# Mutating a nanobody against an FeS cluster biogenesis protein

The surface this nanobody covers is mostly β-strand, with a helix and a short loop along one side. It belongs to an FeS cluster biogenesis domain-containing protein from Gammaproteobacteria, and it mixes aromatic side chains and a methionine with glycines that leave the backbone accessible.

Target sequence, possibly one domain of the protein: MITVSPAAAEQIRKSAEETDAEGMCLRVAARVTPDEALDYGMGFDDPRDDDLRNTSEGIDIVVAPSSADLLHGTHIDYVQLETGEYNFIFQNPNDPAQKPIKE

Starting nanobody: QVKLQESGGGLVQPGESLTLSCAVSVRFFPFYSLGWYRQAPGKQREMVASITIGGTTNYLDSVKGRFTVSRDNTKNTVKLQMNSLKPEDTAIYYCNADNSVLRPGDEYWGQGTQVTVSS

Computed backbone of the complex, before any changes:
Amino acid sequence: MITVSPAAAEQIRKSAEETDAEGMCLRVAARVTPDEALDYGMGFDDPRDDDLRNTSEGIDIVVAPSSADLLHGTHIDYVQLETGEYNFIFQNPNDPAQKPIKE
Amino acid sequence: QVKLQESGGGLVQPGESLTLSCAVSVRFFPFYSLGWYRQAPGKQREMVASITIGGTTNYLDSVKGRFTVSRDNTKNTVKLQMNSLKPEDTAIYYCNADNSVLRPGDEYWGQGTQVTVSS
Repeated sequence: MITVSPAAAEQIRKSAEETDAEGMCLRVAARVTPDEALDYGMGFDDPRDDDLRNTSEGIDIVVAPSSADLLHGTHIDYVQLETGEYNFIFQNPNDPAQKPIKE
Repeated sequence: QVKLQESGGGLVQPGESLTLSCAVSVRFFPFYSLGWYRQAPGKQREMVASITIGGTTNYLDSVKGRFTVSRDNTKNTVKLQMNSLKPEDTAIYYCNADNSVLRPGDEYWGQGTQVTVSS
């Protein structure tokens, strides 16, 4: 199950309107990097029969089986970074880079 | 029709600064990881700096502390601030936009801009 904040959902809907993707699902994907972190991907797509699917804040979210374990419990927010620009962030308990193991 | 257009290259003296900018016309810009790569004559192309869709940055060791990558999701641009330039930084610099985590082959490159640091 993947969740989005209200702010992230608003930005996702805005992106869908700007690109004629209203009514499409948000596909979220991840893969492991050589450096023990995750690379994330997002995009609009049609659902496939083997997708895991849930809805959060009115956004229909799909995840392929290959990404499902990596993304389980991820919360997507849209926040202002230190530079002043807004950006998506992925709060993911499965991401090794988000788990301080030792110093 | 996707287009990546670099600007800001040029000829500078050692120790000077340049700012590269790339205008990226992908339809879902906030969903792309962005990067700067460079290639010097006779060398392989190498990653210089990247910034993920989540805002995480990575740098080539030899440029850490001198170069800063940033993105502006409102203006669909990625920039590379290059400080304390050295002759070894001389190369063609390429902008890259990548969403291949989601879809293999969803990756785009600019034409490149020349950066020359006199020796």

Numbering is sequential along each chain and follows no antibody scheme. All structures and outcomes here are computed, with each predicted complex judged at its interface, and nothing is measured.

At the start, the nanobody's CDR1 lies by target Phe44, CDR2 by target Tyr40 and Phe90, and CDR3 along the target strand around Gly41. Each mutant is built from the current lead, initially this starting design, and compared with it.

1. I53L is predicted to bind better. In CDR2, binder Ile53 sits against target Tyr40, Met42 and Phe90, with a backbone hydrogen bond to Asn87. Leucine keeps all of this and also reaches target Gly41, while binder Arg103 gains a hydrogen bond to the backbone of target Phe44. Moving the branch one carbon outward probably suits this hydrophobic patch. The mutant becomes the current lead.

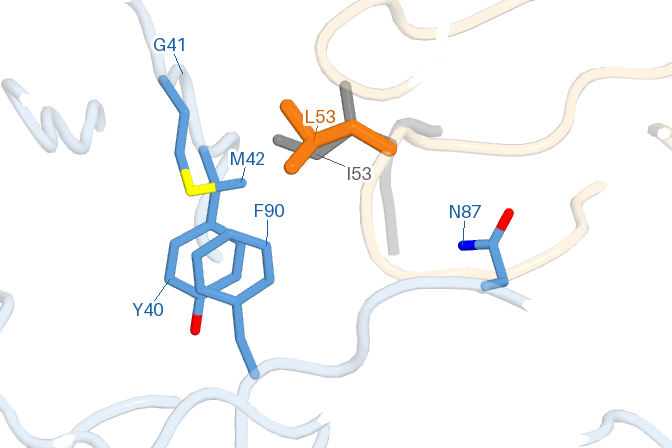
I53L among target Tyr40, Gly41, Met42, Asn87 and Phe90, with the old side chain gray, the new one orange and target residues blue. Throughout, dashed lines are the polar contacts of just the one model drawn; the text counts only contacts that most of the models share.

2. P30L/G54K brings a large predicted loss. Binder Leu30 meets target Phe88, as the proline did. Binder Gly54 only grazed the target's Asn87 to Phe90 stretch, whereas lysine lies against Tyr40 and Phe90 and forms a salt bridge with Asp95. These added contacts do not explain the loss. Replacing either proline or glycine can alter a loop's shape, so either mutation could be responsible.

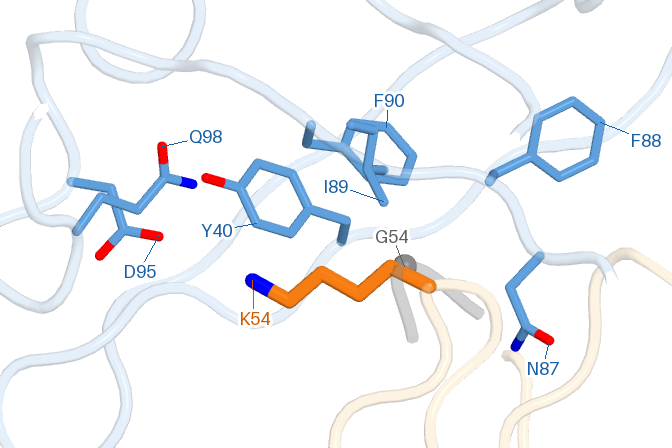
G54K with target Tyr40, Phe88, Phe90, Asp95 and nearby residues.

3. With L102I, predicted binding is much weaker. In CDR3, binder Leu102 covers target Arg27, Gly41, Met42 and Gly43. Isoleucine falls short of Gly43, and binder Leu53 loses its backbone hydrogen bond to target Asn87. A side chain that branches right beside the backbone may lie less easily across this glycine-rich strand.

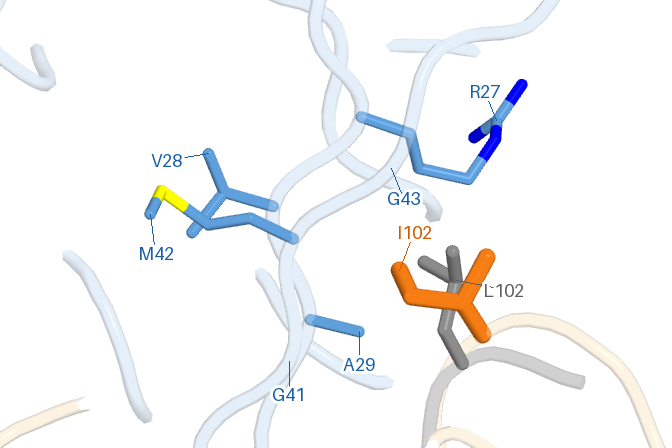
L102I beside target Arg27, Gly41, Met42 and Gly43.

4. G54L leaves predicted binding about the same. Where the binder's glycine made only glancing contact, leucine rests on target Tyr40, Phe88, Ile89 and Phe90. Meanwhile binder Pro30 loses target Phe88, and binder Leu53 loses target Phe90. The new side chain seems to gain its contacts at its neighbors' expense, and the lead keeps Gly54.

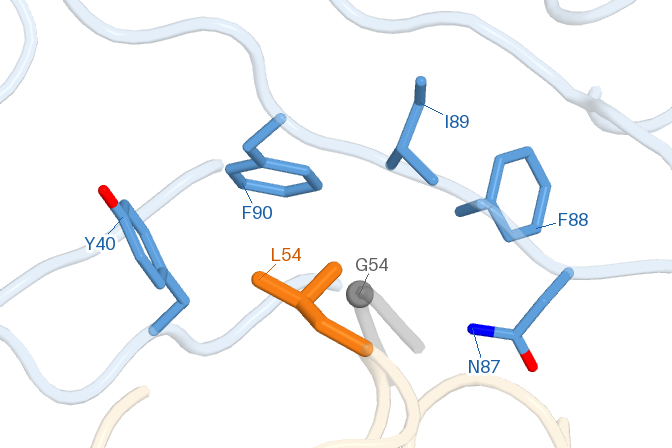
G54L with target Tyr40 and Asn87 through Phe90.

5. G55R is disfavored by the calculation. Binder Gly55 skims target Leu81, Asn87 and Phe88, and arginine merely skims Glu85, Tyr86 and Asn87, forming no salt bridge with the glutamate. Binder Arg27 and Asn73 lose their hydrogen bonds to the backbones of target Thr19 and Tyr86, respectively. The long side chain may unsettle the fit while adding little.

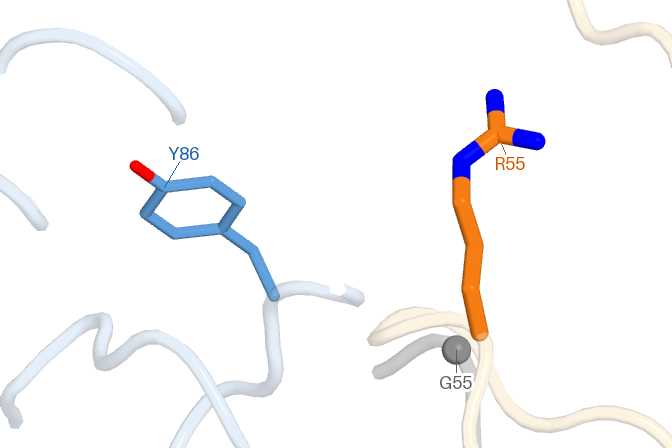
G55R near target Tyr86, with the old binder laid onto the new pose.

6. L53I/G54S underperforms in silico. Binder Ser54 adds a hydrogen bond to the backbone of target Phe88, which glycine only brushed. Binder Ile53 retains target Tyr40, Phe90 and the bond to Asn87, but gives up Gly41 and Met42. Undoing the first mutation plausibly contributes to the loss, though the serine's own effect cannot be separated out.

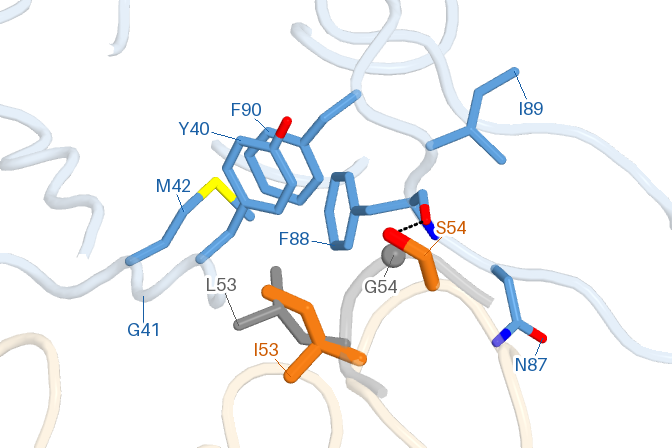
L53I/G54S with target Tyr40 through Met42 and Asn87 through Phe90.

7. V101L is predicted to bind worse. Binder Val101 nestles between two target strands, touching Ala29, Ala30 and Arg31 on one and Asp39, Tyr40 and Gly41 on the other. Leucine misses Gly41, and so does the binder's neighboring Leu102. The extra carbon may hold CDR3 slightly off a surface that valine fits closely.

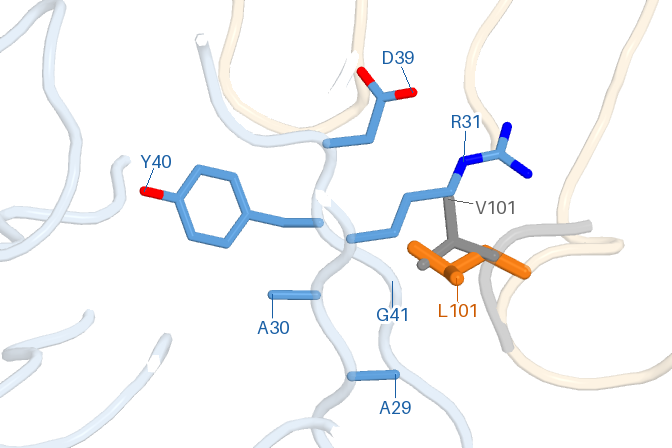
V101L between target Ala29 through Arg31 and Asp39 through Gly41.

8. F31L is strongly disfavored by the calculation. The ring of binder Phe31, in CDR1, spans target Leu26, Met42, Gly43, Phe44 and Phe88. Leucine holds only Met42 and Phe88, and binder Asn73 loses its hydrogen bond to the backbone of target Tyr86. Although it is also hydrophobic, leucine does not reproduce the flat ring's fit.

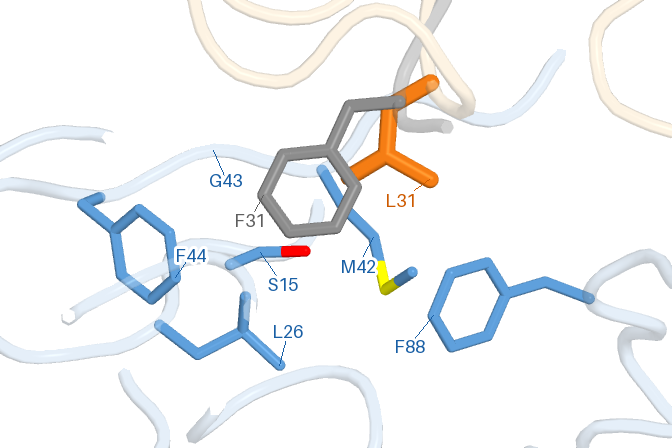
F31L with target Leu26, Met42, Gly43, Phe44 and Phe88.

9. L102F makes little difference to predicted binding. The binder's phenylalanine covers the same target residues as leucine: Arg27, Gly41, Met42 and Gly43. Binder Arg103 loses its hydrogen bond to the backbone of target Phe44. There appears to be room for a ring here, without a clear benefit, and the current lead stands.

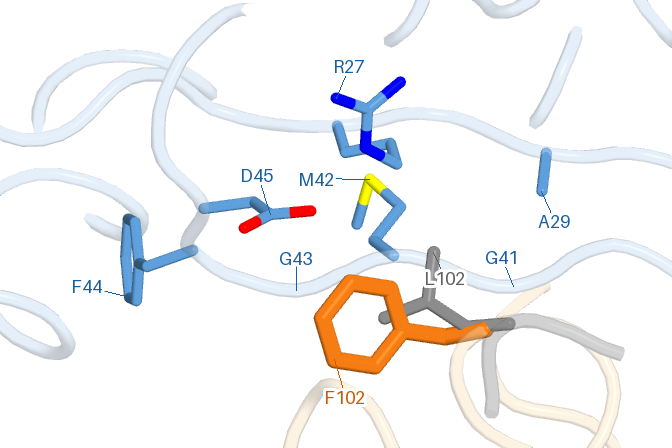
L102F beside target Arg27 and Gly41 through Asp45.

10. I51S/L102F outperforms the current lead in silico. Binder Phe102 covers the same patch as leucine, again with the loss of the Arg103 bond, and binder position 51 has no lasting target contact as either isoleucine or serine. However, binder Leu53 now reaches target Phe88, and binder Arg71 gains a backbone hydrogen bond to target Glu85. Since L102F alone was neutral, I51S seems to make the difference in this pairing, perhaps by letting CDR2 settle differently. Both mutations are carried forward.

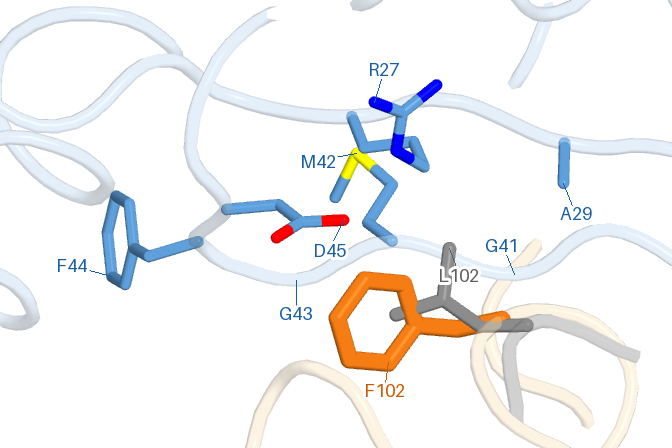
L102F in the double mutant, with target Arg27 and Gly41 through Asp45.

11. F31Q/F102T is predicted to bind far worse. Binder Gln31 only brushes target Met42 and Gly43, leaving the rest of the ring's site uncovered. Binder Thr102 hydrogen-bonds to the backbones of target Gly41 and Met42 but, like isoleucine, misses Gly43. Binder Arg27 lets go of target Thr19, binder Leu53 loses target Phe88, and binder Asp72 approaches the like-charged target Glu85. The new bonds apparently cannot offset these changes, and neither mutation can be singled out.

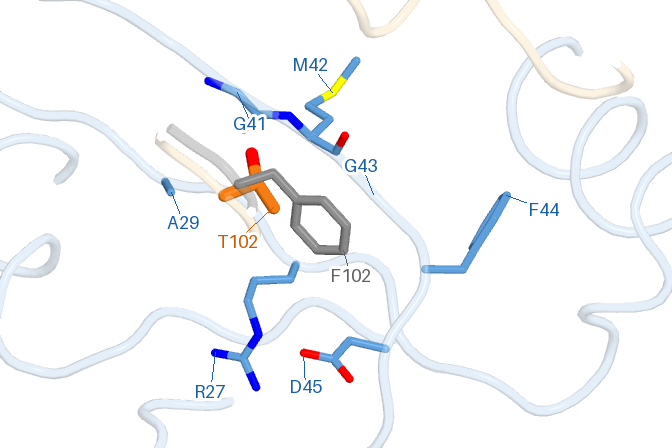
F102T with target Arg27, Gly41, Met42, Gly43 and nearby residues.

12. F31L, now on the lead carrying Ser51 and Phe102, again gives much weaker predicted binding. The binder's leucine keeps target Met42 and Phe88 but leaves Leu26, Gly43 and Phe44. This time binder Phe28 also loses target Ser15. Seeing the same result in two backgrounds suggests a poor match between leucine and this site.

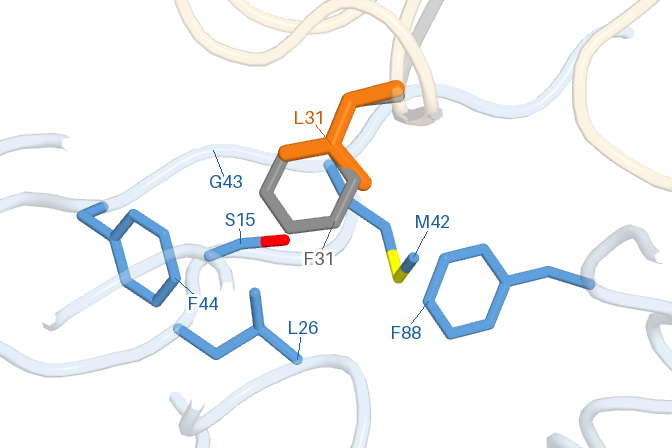
F31L with target Ser15, Leu26, Met42 through Phe44, and Phe88.

13. F31Y produces a large predicted loss. The calculation cannot place this nanobody on the target with any confidence, so there are no reliable new contacts to read. Tyrosine adds only a hydroxyl to binder Phe31. That polar tip might be hard to accommodate among target Leu26, Met42, Phe44 and Phe88.

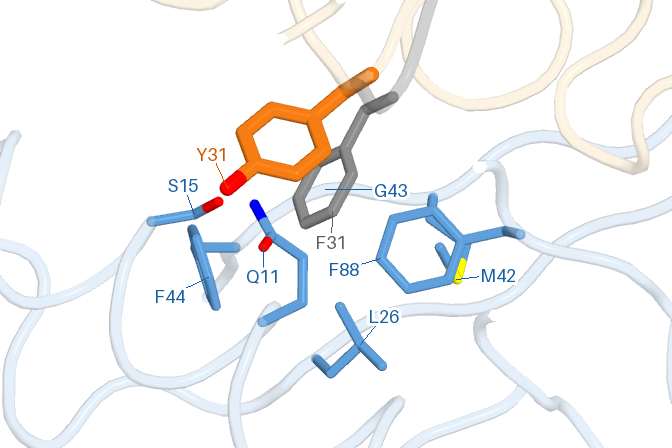
F31Y laid onto the earlier design's pose, with target Gln11, Ser15, Leu26, Phe44 and nearby residues.

14. T52L is favored by the calculation. Binder Thr52 makes only slight contact with target Asn87, whereas Leu52 forms a backbone hydrogen bond to it. Binder Gly54 also gains a backbone-to-backbone hydrogen bond with target Phe88. Both bonds use the binder's main chain, so leucine probably helps by changing how CDR2 lines up with the target strand. This mutant becomes the current lead.

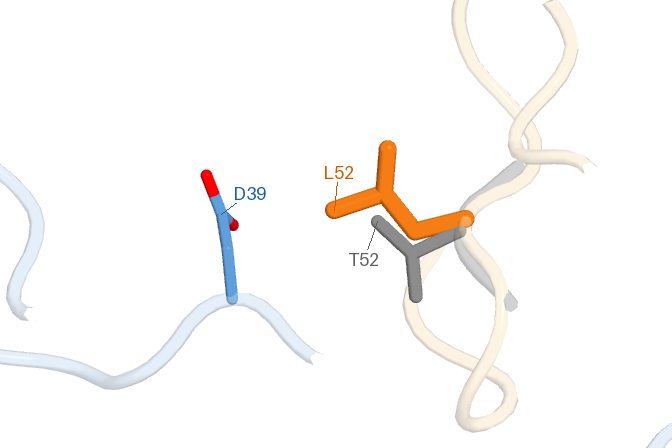
T52L with target Asp39.

15. L53Y falls far short of the current lead in silico. Like leucine, the binder's tyrosine touches target Tyr40, Met42, Phe88 and Phe90, but it misses Gly41. Binder Pro30 gains target Phe88, while binder Asn73 loses a hydrogen bond to target Tyr78. These modest shifts only partly explain so large a loss. The rigid, polar-tipped ring may fit less snugly.

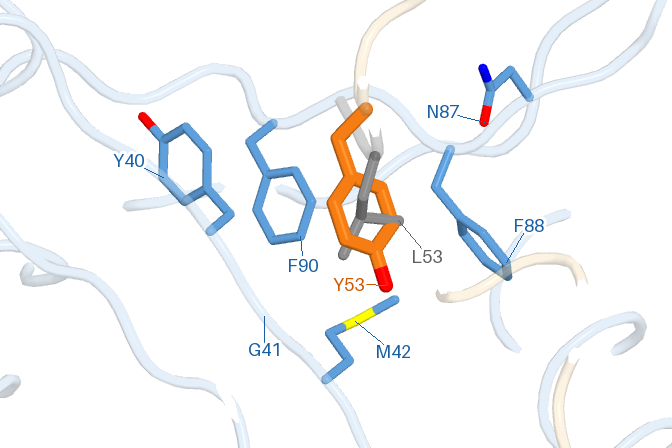
L53Y among target Tyr40, Gly41, Met42, Phe88 and Phe90.

16. Predicted binding is far weaker with L53E. The nanobody adopts a different pose, in which its Glu53 touches target Thr19 and has left the patch formed by Tyr40, Gly41, Met42, Phe88 and Phe90. Burying a carboxylate among nonpolar side chains is costly, which may be why the original arrangement is abandoned.

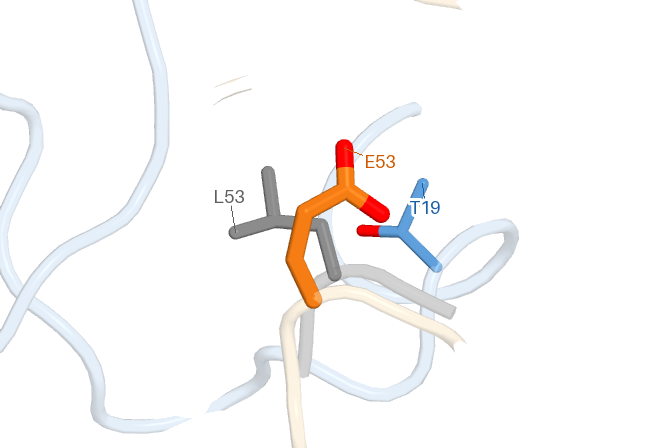
L53E near target Thr19, with the old binder laid onto the new pose.

17. L53D/R103I is also heavily disfavored by the calculation. The pose changes, and binder Asp53 has no persistent target contact. Binder Arg103 had only brushed target Phe44 and Asp45, while isoleucine lies against target Arg27, Met42 and Gly43. The result fits the idea that leucine's patch rejects negative charge, although R103I may contribute too.

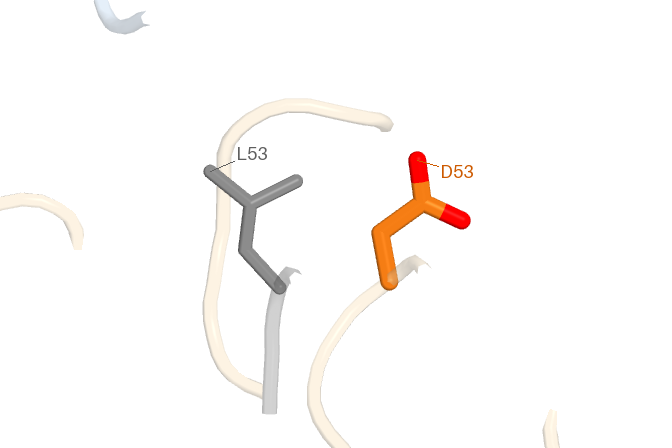
L53D with the old binder laid onto the new pose and no target residue close enough to draw.

18. F31A leaves predicted binding roughly unchanged. Of the ring's target partners, alanine keeps only Met42, but the rest of CDR1 rearranges. Binder Phe28 trades target Thr19 and Ala21 for Gly43, binder Pro30 meets target Phe88, and binder Arg27 forms a salt bridge with target Asp20. Lost ring contacts alone therefore cannot explain the earlier results here. A very small side chain may permit a compensating fit that larger replacements do not. The lead keeps Phe31.

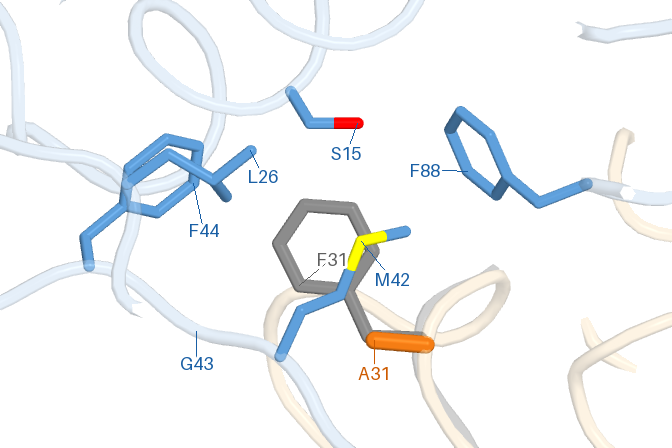
F31A with target Leu26, Met42, Gly43, Phe44 and Phe88.

19. N99I is predicted to bind much worse. In CDR3, binder Asn99 hydrogen-bonds to the backbone of target Met42. Isoleucine's side chain cannot do so and finds no stable contact. CDR1 shifts as well: binder Arg27 and Phe28 leave target Thr19, Phe28 touches target Met24 and pairs backbones with Phe44, and binder Phe29 meets target Gly43. The asparagine's bond probably helps hold the nanobody in place.

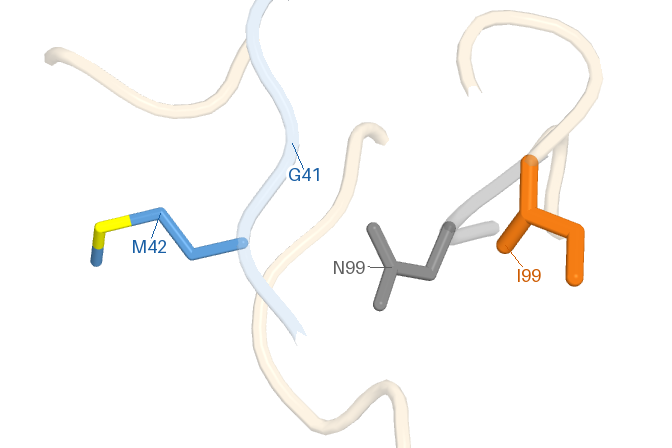
N99I beside target Gly41 and Met42.

The best design overall is mutant 14, which carries I51S/T52L/I53L/L102F. Its predicted binding is far stronger than the starting nanobody's, and its interface is modelled with confidence.

Final nanobody: QVKLQESGGGLVQPGESLTLSCAVSVRFFPFYSLGWYRQAPGKQREMVASSLLGGTTNYLDSVKGRFTVSRDNTKNTVKLQMNSLKPEDTAIYYCNADNSVFRPGDEYWGQGTQVTVSS

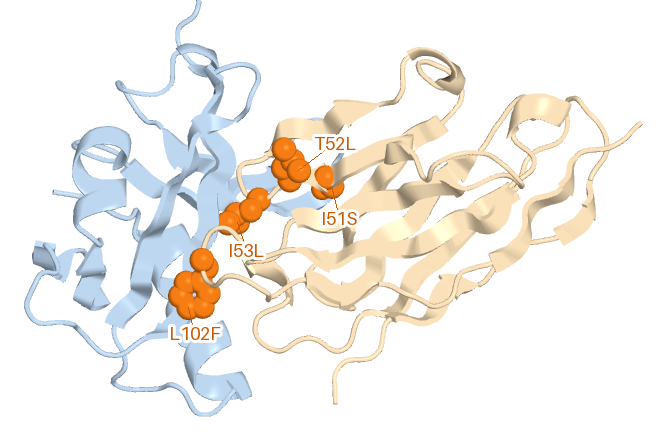
The final complex, with the target pale blue, the binder pale orange and the side chains that differ from the start as orange spheres.

For this target, the predictions favor well-fitted hydrophobic side chains around Gly41 to Gly43, supported by backbone hydrogen bonds. Binder position 53 does best with leucine, against target Tyr40, Met42, Phe88 and Phe90. Position 101 prefers valine to leucine, and position 102 accepts leucine or phenylalanine, both of which reach target Gly43. At position 31, phenylalanine covers the site by target Leu26 and Phe44, and only alanine matches it in silico, with a rearranged loop.

On the polar side, the calculations favor keeping binder Asn99 for its bond to the target's Met42 backbone. They also favor Ser51 (tested only with Phe102) and Leu52, which seem to position CDR2 along target Asn87 and Phe88. Nothing tried improves on the binder's glycines at 54 and 55. At the edges, binder Arg27 and Phe28 hold target Thr19, and binder Asn73 bonds to target Tyr78 and Tyr86.

The predictions argue against acidic residues or tyrosine at binder position 53, leucine or tyrosine at 31, isoleucine at 99, arginine at 55, and β-branched side chains at 102. An added salt bridge or hydrogen bond does not by itself make a predicted gain, so check what a mutation does to its neighbors' contacts as well.